The target is the CXXX repeat peptide modification system protein of Clostridium senegalense: MKVMGYIDTYEKNKILVIYEKMLALKELSYSVEDYVDNKEEKNSLIKSIKLDFSNEEINYEKNWNELIKKYNWKIDSSENLILNFNDNTVLIKE

The starting binder is an antibody Fv: VH: EVQLLESGGDLIQPGGSLRLSCAASGVTLSDYYMSWVRQAPGKGLEWVSIIGIYSRTSYADSVKGRFTISRDNSKNTLYLQMHSLRAEDTAVYYCARLNSDGSMDVWGKGTTVTVSS VL: DIVMTQSPSFLSASVGDRVTITCRASQGNILFTAWYQQKPGKAPKLLIQADDTLASGVPSRFSGSGSGTEFTLTISSLQPEDFATYYCQQYGFRTITFGQGTKVEIK

This is the structural model for those sequences.
């Protein structure tokens, strides 16, 4: 892994909130699968959760693109960027 | 009328390189996720790569490290840069526009890549 | 990687028959599925999106259903123009995978 740089706490928190929302939506889908018995209600809730997750993925991409532009990082693929939430380090998986 | 038109397919030797293009009309490519999908002769569809609205990219394991998806918003054109081509890369290559649910509602006609000695 | 397995691989049926094609995912973390029709020498055509939503301009005899790891495409009354190969597709949080295809022939 190669260090690309560091971001400030405000920038880290924006990414972290989105990441935490995505994790919460995954956990909610497991709860709906396990505890909702009515098939029609279950399917409707799961579809809604999937749509919300898809929208948060787009928001995640948007925030990463803003950081790439701000810090002028030269990268071939953004899928390889990783944020360490503990120390605000941005890494690239080579 | 939304249209996608692929080009750049050719006959090439193993280890060679090609760049495929997908020109779009009637749509702004940067508003959509875009994908490359290939189909070997007599075989099924195989997903190759996707590029998101904010340029997040992902690749099938079979092409990772060899292929690069990109787009030029000023030319409204999607690209697939291919390196280290192998016989198993022989296929018709389609570009496709994605809906937010990942379904591909607009496809090009395809461009043929043949990798042969 | 999620593998999508279609069943059957080949199907022969008469005009008017009800046809069901099944697609099974190797894992349950699929976001959405879609179904495509492809005729020889043509690009695929979207039939069903978001698991069960009929795509624009597609005849109502086509329907999709399923959840979790099992999904189906149903043709309620097979027509002569439905001779084609059908593919399922998954869209996950990270990747796209197609099934291997089901070729439908009309007797």

The site is largely helical. It mixes hydrophobic side chains (M22, L25, L51, F53, I58) with lysines (K26, K47, K50, K62) and glutamates (E33, E57, E61), and takes in a polar loop from D76 to E79. Antibody residues are labelled heavy-chain or light-chain and numbered sequentially along each chain; unlabelled residues are the target's. All structures and binding outcomes here are computed, and none has been checked by experiment.

The first design makes the replacement heavy-chain S100->N in CDR-H3. The serine has no assignable partner, because the starting antibody, the initial incumbent, cannot be placed reliably on the target. Predicted binding is unchanged. Placement stays uncertain with the longer polar side chain, and serine is kept.

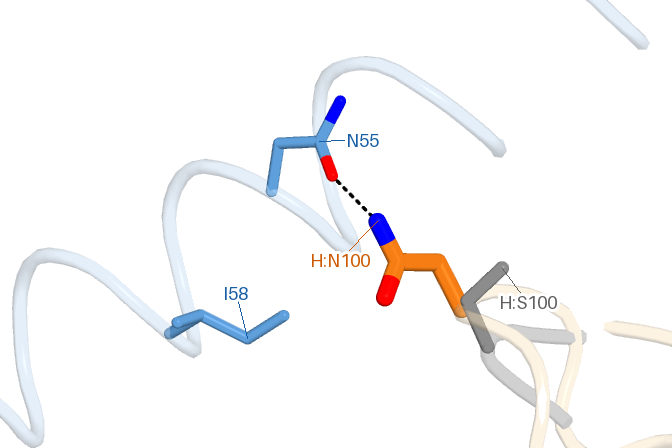
Heavy-chain S100->N near target N55 and I58, with the old side chain gray, the new one orange and target residues blue. The close-ups each come from a single predicted structure, whose polar contacts are dashed; the discussion ignores those that don't recur across predictions.

Heavy-chain S58->G alters a CDR-H2 serine whose contacts are likewise undefined. Predicted binding stays about level. Removing the side chain does not settle the complex, and the incumbent stands.

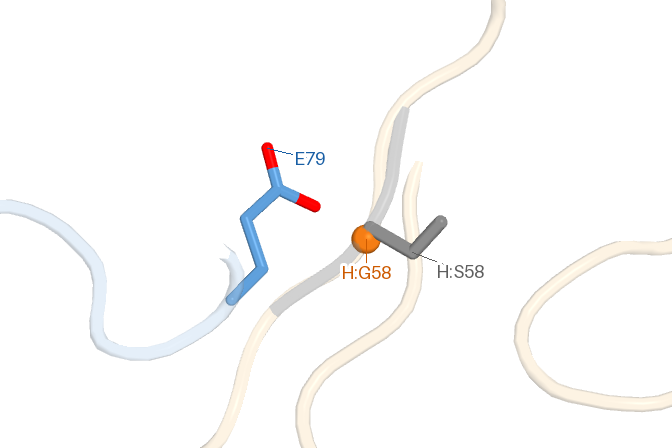
Heavy-chain S58->G with target E79.

Heavy-chain G52->F puts a ring on a CDR-H2 glycine, also without known partners. This reduces predicted binding. Crowding of the loop is conceivable, but neither model is reliable enough to show a cause. Glycine stays.

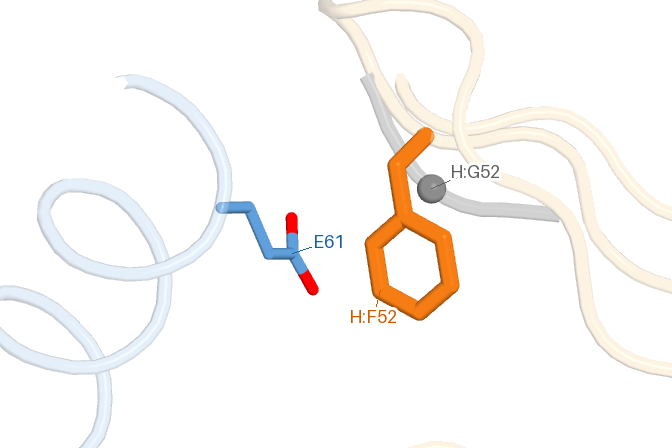
Heavy-chain G52->F with target E61.

Light-chain R94->F exchanges a CDR-L3 arginine, again with no defined contacts, for an aromatic residue. Predicted binding is greatly improved, and this design becomes the incumbent. The antibody now takes a definite position, with the phenylalanine lying against E61. Although arginine might seem the natural partner for glutamate, a ring can cover its methylene groups and may provide a firmer surface than a flexible charged chain.

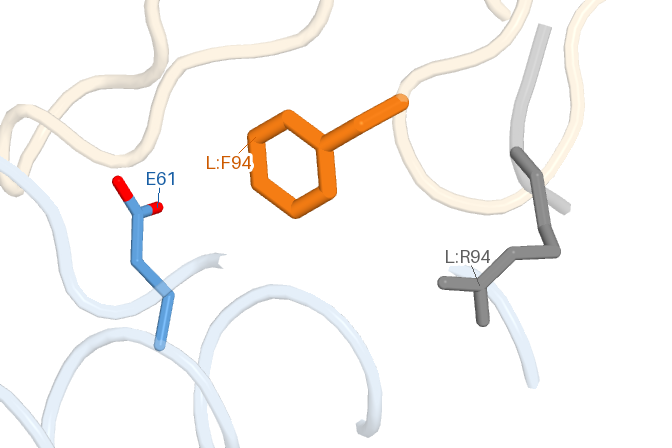
Light-chain R94->F with target E61.

The next design combines heavy-chain Y54->Q, heavy-chain S55->N and light-chain F32->L. The tyrosine rests against E61, K62 and N65, both heavy-chain residues make backbone hydrogen bonds to E61, and the CDR-L1 phenylalanine covers K47, K50 and L51. Predicted binding is sharply reduced, so the incumbent stays. Glutamine hydrogen-bonds to N65 but leaves E61 and K62, asparagine only grazes S78, and leucine misses K47. Several CDR-L3 contacts also vanish. Loss of aromatic surface is a plausible cause, though no single replacement can be blamed.

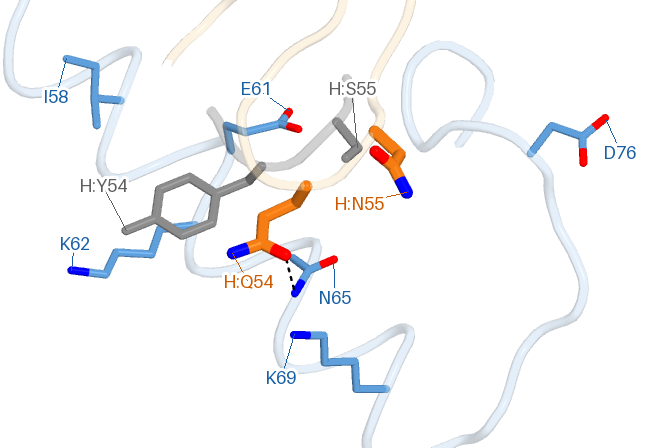
Heavy-chain Y54->Q and S55->N with target I58, E61, K62 and N65.

Heavy-chain S55->G removes the side chain of that same serine, which holds E61 through a backbone hydrogen bond. Predicted binding is unchanged, and serine is retained. Glycine makes the same bond, suggesting that the hydroxyl adds little.

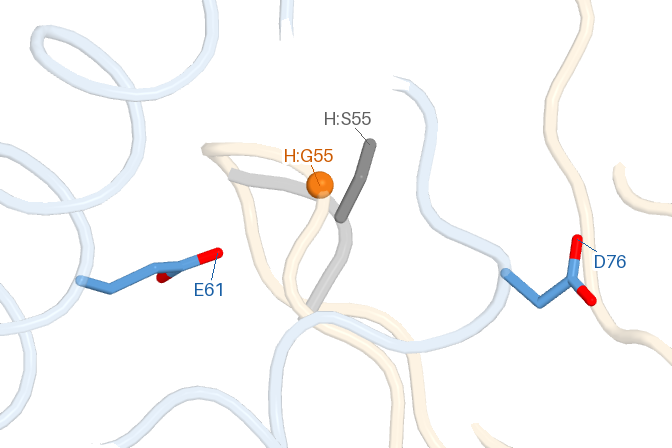
Heavy-chain S55->G with target E61 and D76.

Light-chain F93->Q replaces a CDR-L3 residue that nestles against M22, E57 and Y60 and has a backbone hydrogen bond to E57. There is no appreciable change in predicted binding, and the incumbent remains. Glutamine finds no lasting partner, and some other contacts with E57 and E61 lapse. Heavy-chain R56 gains a salt bridge to E79, which may offset the losses.

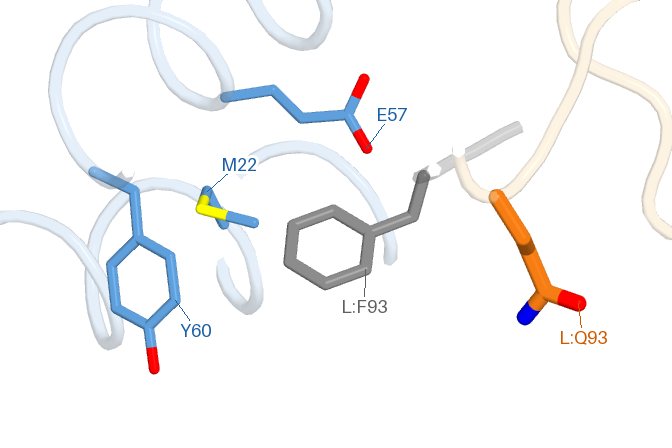
Light-chain F93->Q with target M22, E57 and Y60.

Heavy-chain S55->T, light-chain Y91->K and light-chain F93->T come together. The serine bonds to E61, the tyrosine hydrogen-bonds to E57, and the phenylalanine contacts M22, E57 and Y60. Predicted binding is reduced, and none is kept. The heavy-chain threonine merely brushes N65, D76 and S77, while both new light-chain residues scarcely reach E57. Light-chain L31 gains contact with F53, but light-chain I30 leaves F53 and K26. An opposite charge near E57 apparently cannot make up for the combined loss of close contacts.

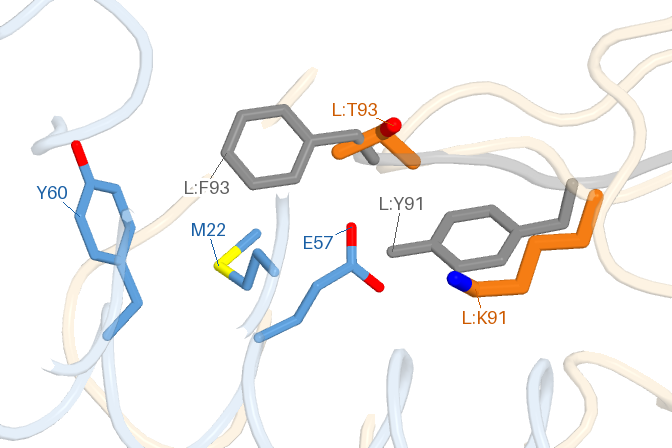
Light-chain F93->T and Y91->K with target M22, E57 and Y60.

Light-chain L31->G trims a CDR-L1 leucine whose contact is a backbone hydrogen bond to K50. Predicted binding is improved, making this the incumbent. The bond persists and others appear elsewhere: backbone bonds from heavy-chain T57 to S78 and heavy-chain Y59 to E79, and a hydrogen bond from light-chain S67 to E33. Shedding an idle side chain, or freeing the backbone, may let the whole antibody seat better.

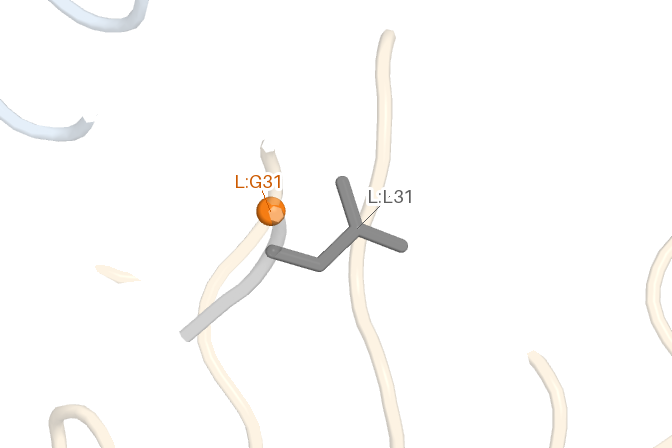
Light-chain L31->G, with no target residue near enough to be drawn.

Another design joins heavy-chain Y59->W, light-chain G31->T and light-chain F94->H. The tyrosine touches S77 and has a backbone bond to E79, the glycine bonds to K50, and the phenylalanine lies on E61. The combination reduces predicted binding and is dropped. Threonine keeps the K50 bond, tryptophan only skims E79, and histidine turns to hydrogen-bond with E57. Heavy-chain Y33 now leans on E61, but heavy-chain residues 53 to 55 lose their backbone bonds to it, probably the greater cost.

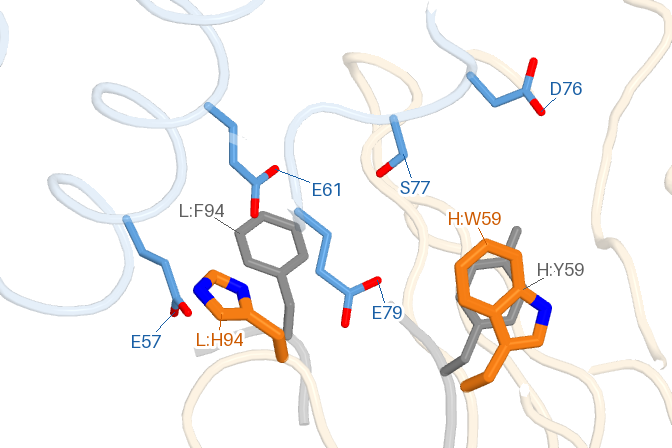
Light-chain F94->H and heavy-chain Y59->W with target E57, E61, S77 and E79.

Heavy-chain S55->G is tried on the present incumbent, where the serine still has its backbone bond to E61. Predicted binding holds steady, and serine stays. Glycine preserves that bond, while those from heavy-chain residues 57 to 59 to S78 and E79 disappear, which suggests that these loop contacts are secondary.

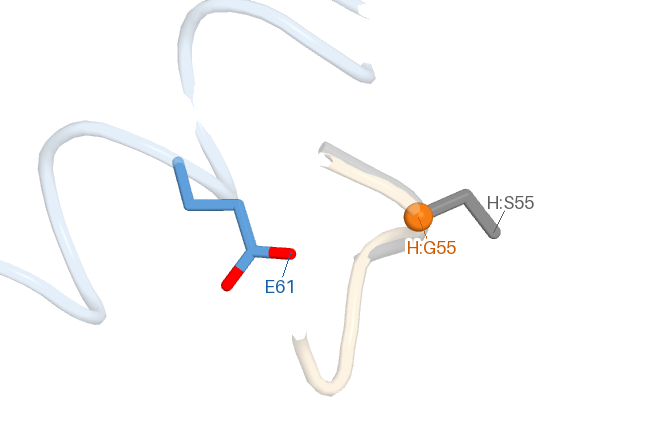
Heavy-chain S55->G with target E61.

Heavy-chain Y33->K changes a CDR-H1 tyrosine in glancing contact with E57, I58 and E61. Predicted binding is improved, and lysine is carried forward. It makes only faint contact with E57, so direct contacts do not explain the gain. Attraction to the nearby glutamates is a reasonable inference.

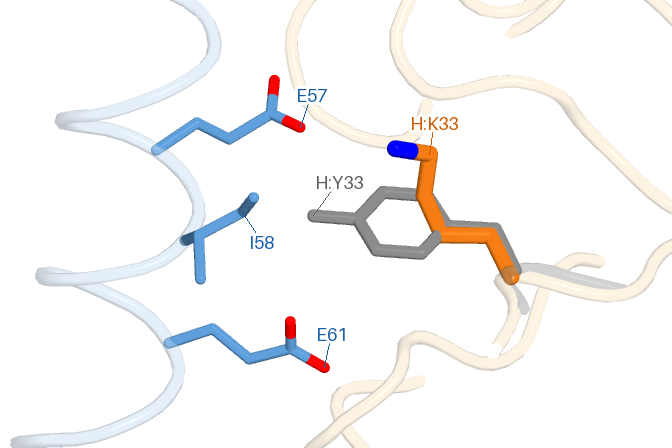
Heavy-chain Y33->K with target E57, I58 and E61.

Heavy-chain G52->A, Y54->E and Y59->F all fall in CDR-H2. The glycine just reaches E61, the first tyrosine spans I58, E61, K62 and N65, and the second meets S77 and E79. A large reduction in predicted binding follows, leaving the incumbent in place. Alanine remains marginal to E61, phenylalanine only grazes E79, and heavy-chain I53 loses its backbone bond to E61. The new glutamate keeps its own backbone bond but gives up I58 and N65. Its charge may repel E61, although the other replacements could contribute.

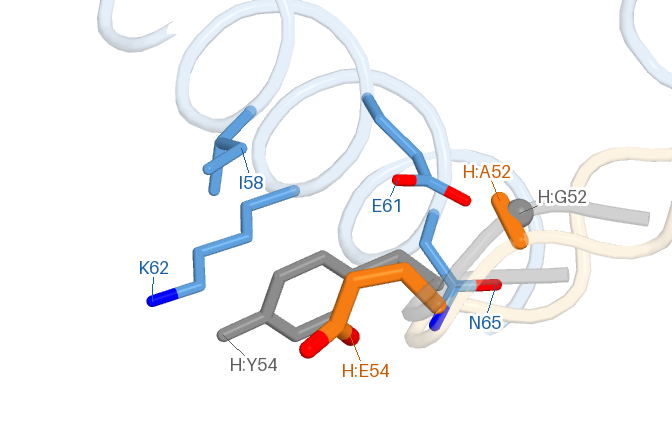
Heavy-chain Y54->E and G52->A with target I58, E61, K62 and N65.

Heavy-chain S58->W enlarges a serine that hydrogen-bonds to E79. Predicted binding is greatly reduced, and serine is kept. The indole presses against E61 and E79, and heavy-chain R56 gains a salt bridge to E61 and contact with W64. However, heavy-chain residues 53 to 55 lose their backbone bonds to E61. The bulky ring seems to displace an arrangement worth more than the contacts it adds.

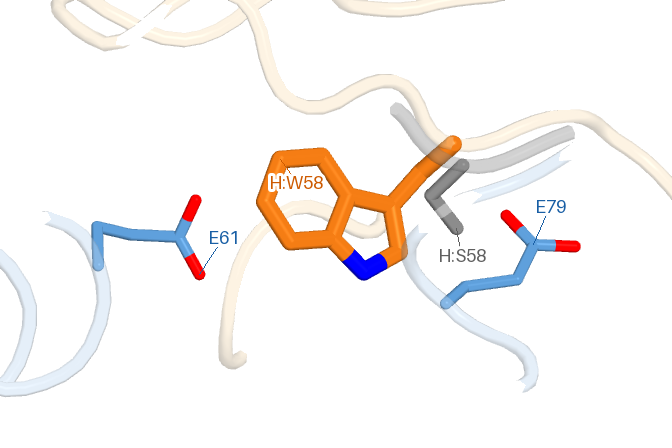
Heavy-chain S58->W with target E61 and E79.

Heavy-chain S55->G returns, now alongside heavy-chain K33, with the serine's backbone bonded to E61 as before. Predicted binding is unchanged, as is the incumbent. The E61 bond survives, and the loss of the bond from heavy-chain S58 to E79 appears to matter little.

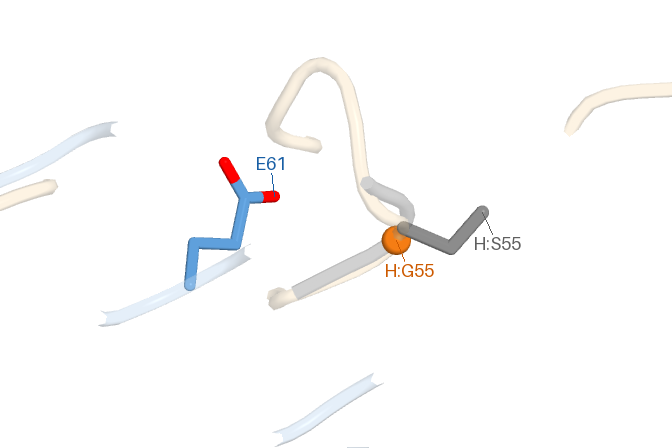
Heavy-chain S55->G with target E61.

Heavy-chain Y54->F, heavy-chain S55->R and light-chain F32->W make up the next design. The tyrosine covers I58, E61, K62 and N65, both heavy-chain residues have backbone bonds to E61, and the light-chain phenylalanine lies across K47, K50 and L51. Predicted binding is improved, and all three are adopted. Those contacts all persist, and tryptophan adds a hydrogen bond to S54. Heavy-chain T57 settles against S77, while heavy-chain S58 and S100 lose their bonds to E79 and S54 respectively. The indole's hydrogen bond and the arginine's charge near an acidic surface may both help, but their effects cannot be separated.

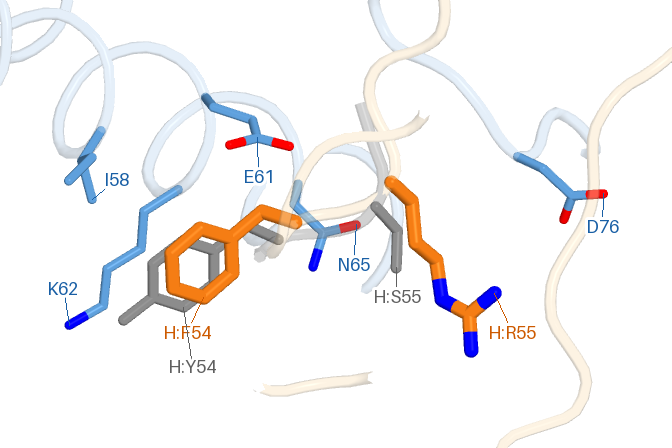
Heavy-chain Y54->F and S55->R with target I58, E61, K62, N65 and D76.

This design is the best overall, with predicted binding greatly improved over the start: VH: EVQLLESGGDLIQPGGSLRLSCAASGVTLSDYKMSWVRQAPGKGLEWVSIIGIFRRTSYADSVKGRFTISRDNSKNTLYLQMHSLRAEDTAVYYCARLNSDGSMDVWGKGTTVTVSS VL: DIVMTQSPSFLSASVGDRVTITCRASQGNIGWTAWYQQKPGKAPKLLIQADDTLASGVPSRFSGSGSGTEFTLTISSLQPEDFATYYCQQYGFFTITFGQGTKVEIK

It carries heavy-chain Y33->K, Y54->F and S55->R, and light-chain L31->G, F32->W and R94->F. Its interface is confidently modelled, and heavy-chain K33 now forms a salt bridge with E57.

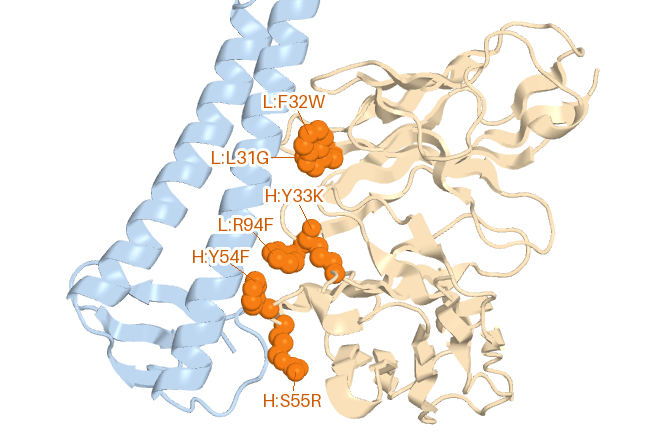
The whole complex, with the target pale blue, the antibody pale orange and side chains that differ from the start as orange spheres.

The predictions favor a binder that holds E61 with backbone hydrogen bonds from heavy-chain residues 53 to 56. In the heavy chain, they favor an aromatic ring at 54, small residues at 52 and 58, and lysine at 33 near E57, while position 55 accommodates serine, glycine or arginine. In the light chain, they favor phenylalanine at 94 against E57 and E61, glycine at 31, and an aromatic ring at 32 over K47, K50 and L51. Light-chain Y91 bonds to E57, and light-chain D51 and D52 pair with K50 and K47, though these aspartates are untested. The ring of light-chain F93 and the bonds to S78 and E79 appear more dispensable. The changes to avoid are bulky rings at heavy-chain 52 or 58, probably polar or acidic residues at heavy-chain 54, and any replacement that gains side-chain contacts at the expense of the backbone hold on E61.